Side-chain swaps in an antibody against a Brix domain-containing protein

The target is a Brix domain-containing protein from Candidatus Micrarchaeota.

Target sequence: MYTTSRYASTETRELAKKMAKEKEEPYTARGKKTIDQLVDFARRKGEENITVVEEHEKKPTTFALIQIDELGRWKWKRG

Starting antibody Fv, with the heavy and light chains each numbered sequentially: VH: EVQLVESGGGLIQPGGSLRLSCAASGLTDHIDISSWVRQAPGKGLEWVSVIVTSVWVNYADSVKGRFTISRDNSKNTLYLQMNSLRAEDTAVYYCARHQFPGVSWGQGTLVTVSS VL: DIQMTQSPSSLSASVGDRVTITCQASQDVGKYLNWYQQKPGKAPKLLIYDAKNLETGVPSRFSGSGSGTDFTFTISSLQPEDIATYYCQQYLYFQLTFGQGTRLEIK

Every structure and every effect on binding described here comes from computation, not experiment.

1. Heavy V52 rests against target M19 and F63, and light L92 against target H56. Does heavy V52M + light L92N improve the fit? Result: No, predicted binding worsens sharply, and both swaps are dropped. The complex cannot be modelled reliably, so there are no new contacts to inspect, and neither swap can be singled out.

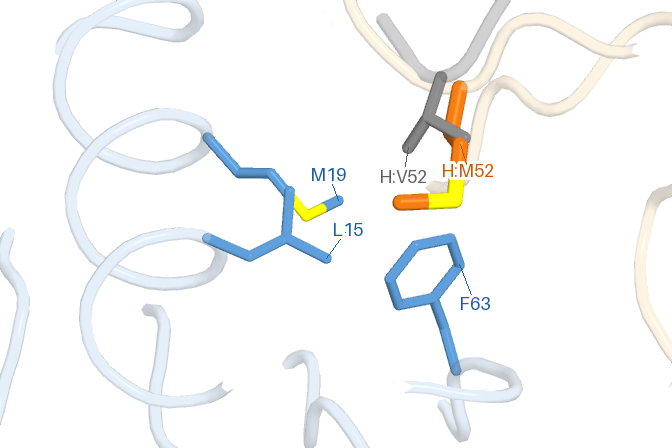
Heavy V52M beside target L15, M19 and F63, with the old side chain gray, the new one orange and target residues blue. Here and below, any dashes link polar atoms that lie close in one sampled model; the text counts only contacts that most of the models share.

2. Heavy H30 hydrogen-bonds to target E25 and touches target N49. Light Y93 lies against target H56 and K59, with a backbone hydrogen bond to target T61. Should we expect heavy H30M + light Y93Q to boost binding? Result: No, expect a decline; neither swap stays. The methionine loses the hydrogen bond and only grazes the target, while the glutamine keeps target K59 and T61 but gives up H56. Either loss could be responsible.

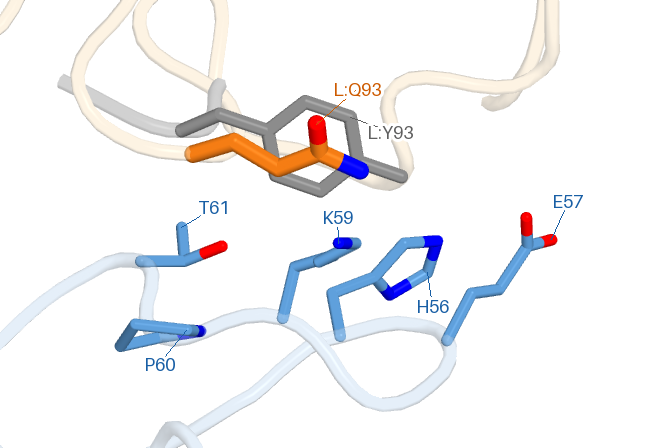
Light Y93Q beside target H56, K59 and T61.

3. Light Y32 sits against target H56 and T61. Is light Y32T likely to reinforce the interaction? Result: No, the prediction is a weaker interaction, so tyrosine stays. Threonine hardly reaches target T61, and both this position and light Y93 lose contact with target H56. The large ring probably spans a gap that a short side chain cannot.

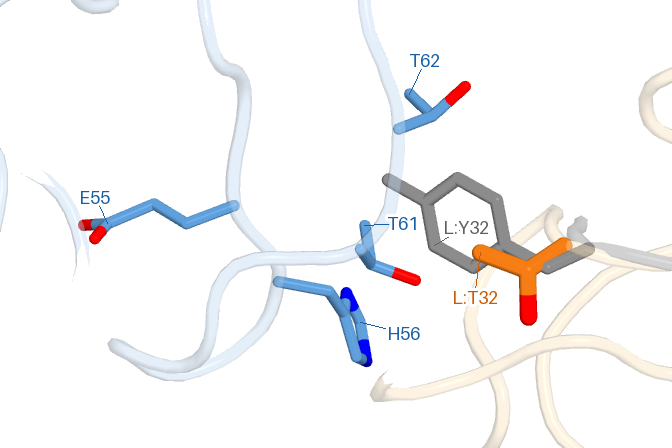
Light Y32T near target H56, T61 and T62.

4. Heavy I31 nestles against target T51 and F63, and light E55 forms a salt bridge with target R78. Where does heavy I31Y + light E55T stand relative to the best design so far? Result: Behind it in predicted binding, and the pair is discarded. The tyrosine trades isoleucine's packing for a backbone hydrogen bond to target K23, and the threonine finds no lasting partner. The cost may lie in the lost packing, the lost charge pair or both.

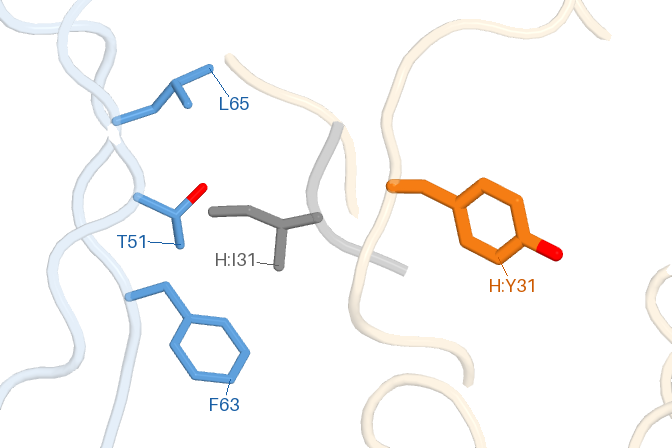
Heavy I31Y with target T51, F63 and L65.

5. Heavy S54 makes backbone and side-chain hydrogen bonds to target E22. Does heavy S54G improve complementarity? Result: No, computed binding is about unchanged, and serine remains. Glycine only brushes target E22, while heavy H30 exchanges its contact with target N49 for a hydrogen bond to target T51. That shift may compensate, or serine's bonds may be worth little more than bonds to water.

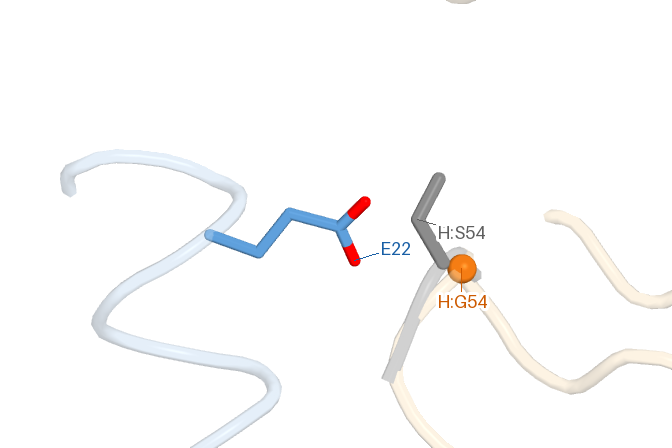
Heavy S54G next to target E22.

6. Light L92 leans on target H56. Should we expect a boost from light L92S alone? Result: No, expect a steep decline; leucine is kept. Serine loses target H56 and scarcely meets target T61, although light Y91 gains a contact with target T62. The position seems to need enough nonpolar bulk to cover the histidine ring.

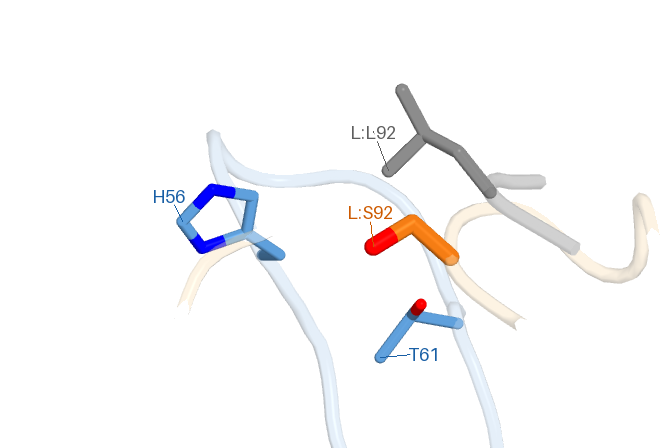
Light L92S beside target H56 and T61.

7. Heavy I33 contacts target F63, and light L92 contacts target H56. Is heavy I33F + light L92T likely to strengthen the interaction? Result: No, it is predicted to stay much as it is, and neither swap is adopted. The phenylalanine still meets target F63, the threonine fits against target H56 and T61, and light D28 gains a backbone hydrogen bond to target H56. Threonine's extra methyl group may preserve packing that serine cannot, though the two swaps could also be offsetting each other.

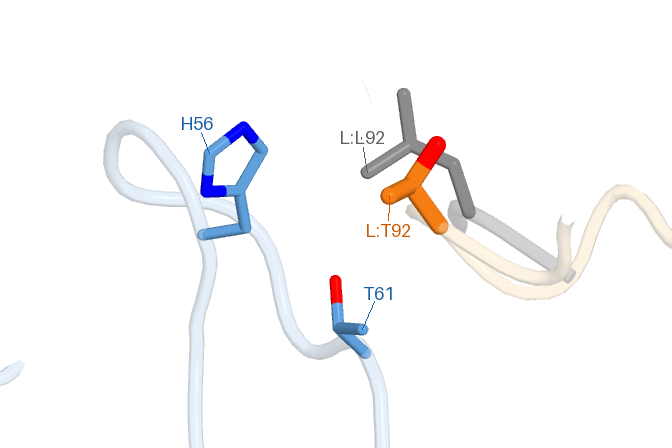
Light L92T beside target H56 and T61.

8. Heavy D32 forms a salt bridge with target K23, while light L92 covers target H56. How does heavy D32K + light L92E compare with the best design so far? Result: Far behind in the prediction, so both are rejected. No dependable model of the complex emerges. Plausibly the new lysine repels target K23, or the glutamate puts charge where nonpolar packing is needed, but the effects cannot be separated.

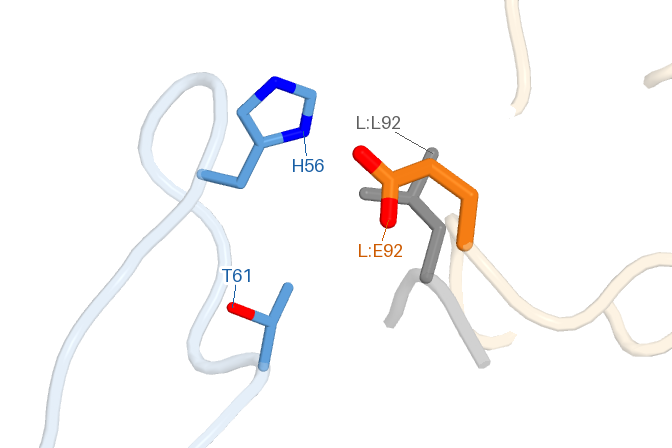
Light L92E beside target H56 and T61.

9. Light Y93 touches target H56 and K59 and has a backbone hydrogen bond to target T61. Does light Y93N improve the fit? Result: Yes, predicted binding improves, and the swap is carried forward. Asparagine keeps the contacts with target K59 and T61. Light G30 gains a backbone hydrogen bond to target H56, and light Y91 settles against target T61, although contacts with target E22, N49 and R78 are lost elsewhere. Replacing the ring with a compact amide may let the neighbouring loops sit closer.

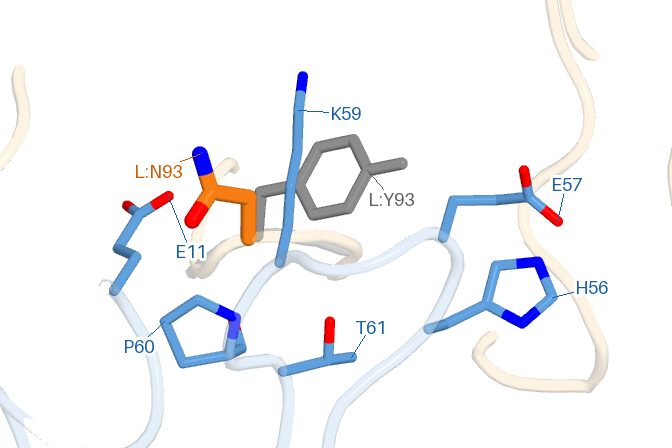
Light Y93N with target H56, K59, P60 and T61.

10. Heavy V55 lies against target K18 and E22, and light V29 just grazes target H56. Should we expect heavy V55T + light V29I to boost binding? Result: Yes, a boost is predicted, and both join the best design so far. Neither new side chain makes much contact, but the surroundings shift. Heavy R71, in the framework, forms a salt bridge with target E22, heavy V52 moves from target F63 to L15, and heavy T53 trades its hydrogen bond to target E22 for packing against K18. A better seat on this helix may explain the gain, though neither swap can claim it alone.

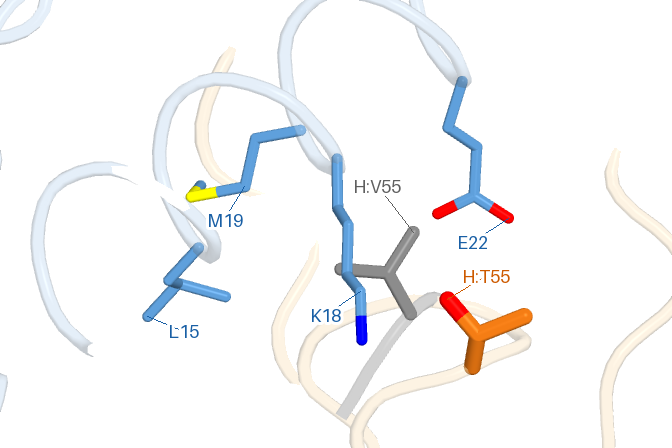
Heavy V55T near target L15, K18, M19 and E22.

11. Heavy T53 now rests on target K18 and M19, and heavy F100 on target T62 and F63. Is heavy T53V + heavy F100L likely to reinforce the interaction? Result: No, the modelled interaction is badly undermined, and both are dropped. The valine touches target M19 and E22, the leucine keeps only target F63, and the heavy R71 salt bridge disappears. A nonpolar group beside target E22 may disturb that charge pair, and losing the aromatic ring may add to the cost.

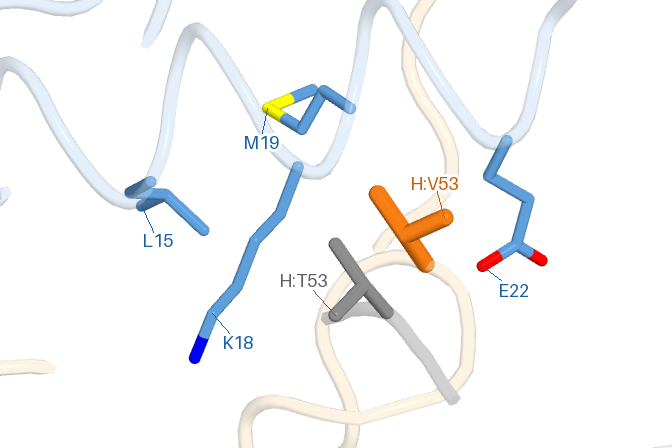
Heavy T53V near target K18, M19 and E22.

12. Heavy P101 makes only glancing contact with target G79. Where does heavy P101H stand against the best design so far? Result: Behind it in computed binding, so proline stays. Histidine lies against target K77 and hydrogen-bonds to it, and heavy F100 gains target A64, L65 and K77. These added contacts do not explain the decline; perhaps proline's rigidity helps shape the loop.

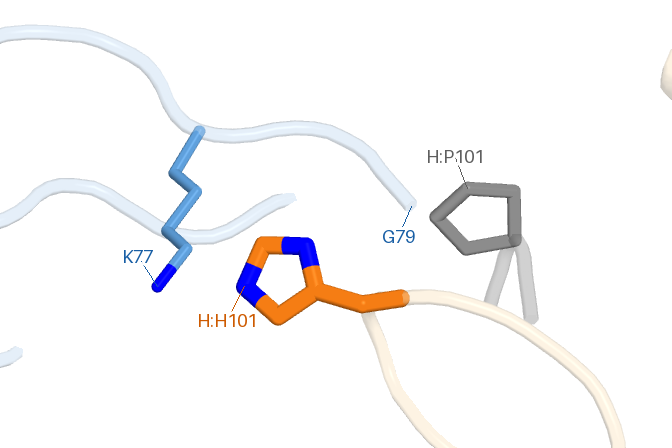
Heavy P101H with target K77 and G79, the old binder laid onto the new pose.

13. Heavy D29 at this point only skims target K23. Does heavy D29A improve complementarity? Result: Yes, predicted binding improves, and alanine is carried forward. It hardly touches the target itself, but heavy I31 now presses against target G79, and heavy Q99 makes a backbone-to-backbone hydrogen bond with that residue. Target G79 ends the chain, so removing a negative charge may ease the approach of its terminal carboxylate.

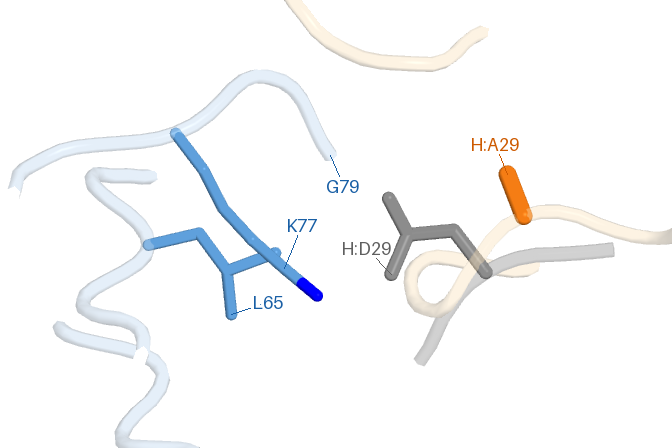
Heavy D29A near target L65, K77 and G79.

14. Heavy F100 lies across target T62 and F63. Should we expect heavy F100L on its own to boost binding? Result: No, expect a decline; phenylalanine is retained. Leucine holds target F63 and adds a backbone hydrogen bond with target G79, but loses target T62. The newly gained contacts of heavy I31 and Q99 with target G79 also vanish. The broad ring probably both covers more surface and positions its neighbours.

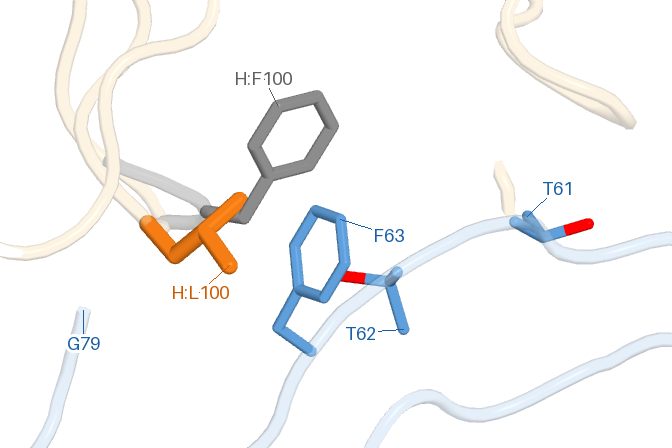
Heavy F100L with target T62, F63 and G79.

15. Heavy H30 touches target N49 and L65, and its backbone bonds to that of target G79. Is heavy H30D likely to strengthen the interaction? Result: No, it is predicted to remain about the same, and histidine stays. Aspartate forms a salt bridge with target K77 and sits against target L65 and G79, but gives up target N49 and the backbone bond. Gains and losses appear to cancel.

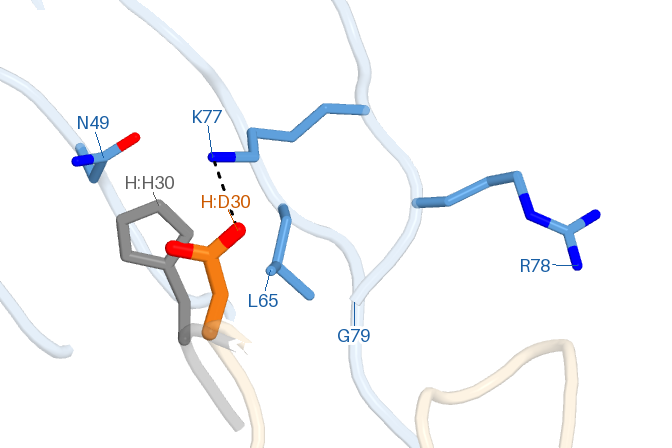
Heavy H30D among target N49, L65, K77 and G79.

16. Light N93 leans on target K59 and makes a backbone hydrogen bond to target T61. Where does light N93S fall relative to the best design so far? Result: Behind it in the prediction, so asparagine is kept. Serine still meets target K59 but loses the bond to target T61. It may be too short to support the geometry that this bond requires.

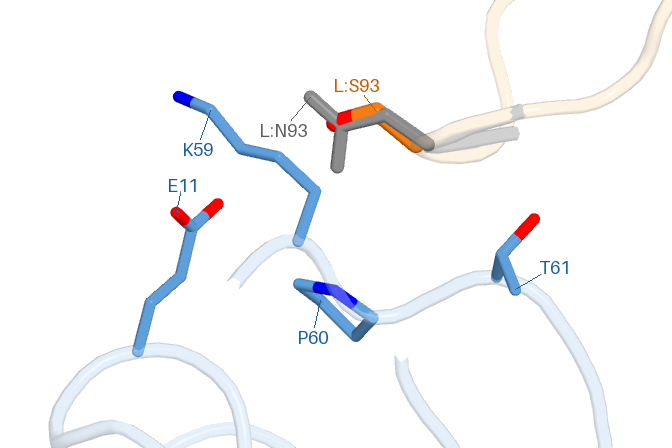
Light N93S beside target K59, P60 and T61.

17. Heavy V57 has no persistent contact with the target. Does heavy V57I improve the fit? Result: No, computed binding worsens, and valine remains. Isoleucine finds no partner either, yet heavy I31 shifts from target G79 to T51, and the backbone bonds from heavy Q99 to target G79 and from light G30 to target H56 are lost. The effect seems indirect, and contacts at the swapped position do not explain it.

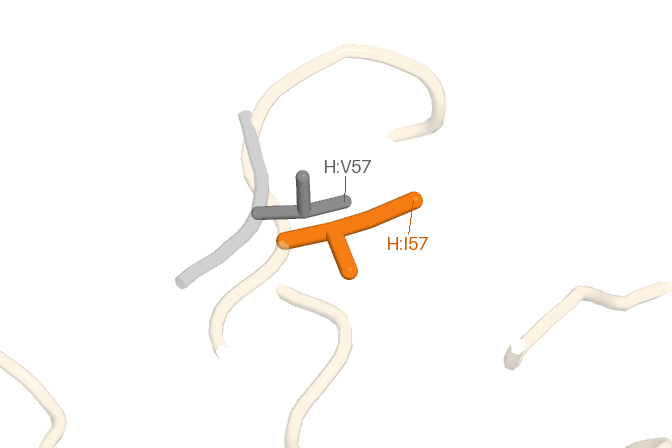
Heavy V57I, with no target residue close enough to be drawn.

The best design overall carries heavy D29A + heavy V55T + light V29I + light Y93N. It is predicted to bind far better than the starting antibody, and its interface is modelled with confidence.

Final sequence: VH: EVQLVESGGGLIQPGGSLRLSCAASGLTAHIDISSWVRQAPGKGLEWVSVIVTSTWVNYADSVKGRFTISRDNSKNTLYLQMNSLRAEDTAVYYCARHQFPGVSWGQGTLVTVSS VL: DIQMTQSPSSLSASVGDRVTITCQASQDIGKYLNWYQQKPGKAPKLLIYDAKNLETGVPSRFSGSGSGTDFTFTISSLQPEDIATYYCQQYLNFQLTFGQGTRLEIK

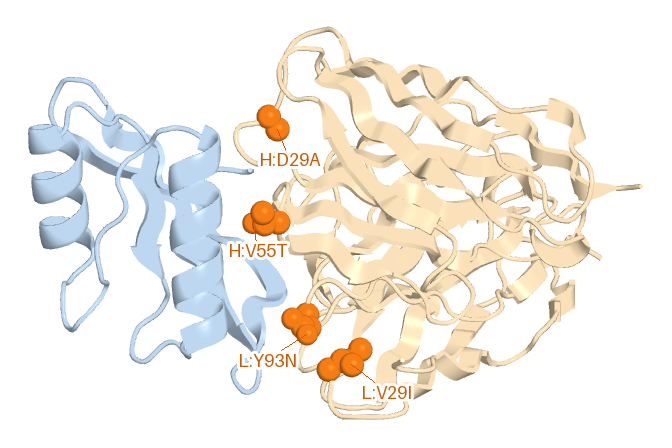
The whole final complex, with the target pale blue, the binder pale orange and the side chains that differ from the start shown as orange spheres.

So what does this target want from a binder? The predictions favor nonpolar cover over target F63, supplied by heavy I31, I33 and F100 and light F94, with a ring preferred to leucine at heavy 100. Around target H56 and T61, they favor tyrosine at light 32 and a side chain that can pack at light 92: leucine, or possibly threonine. At light 93, asparagine does better than either tyrosine or serine.

On the target helix, the favored design places heavy V52 and W56 against target L15 and heavy T53 against target K18 and M19. Charge pairs flank this packing, heavy R71 with target E22 and light E55 with target R78. At the target's tail, alanine is preferred to aspartate at heavy 29, in a design where the backbones of heavy H30, I31 and Q99 bond to target G79.

The predictions argue against serine at light 92, threonine at light 32, histidine in place of heavy P101 and isoleucine at heavy 57. Removing the charge partners of target K23 and R78 also looks risky, although those swaps come only in pairs. An added hydrogen bond or salt bridge does not by itself ensure better predicted binding: the gains here accompany swaps that add little contact themselves but seem to help other residues settle onto the target.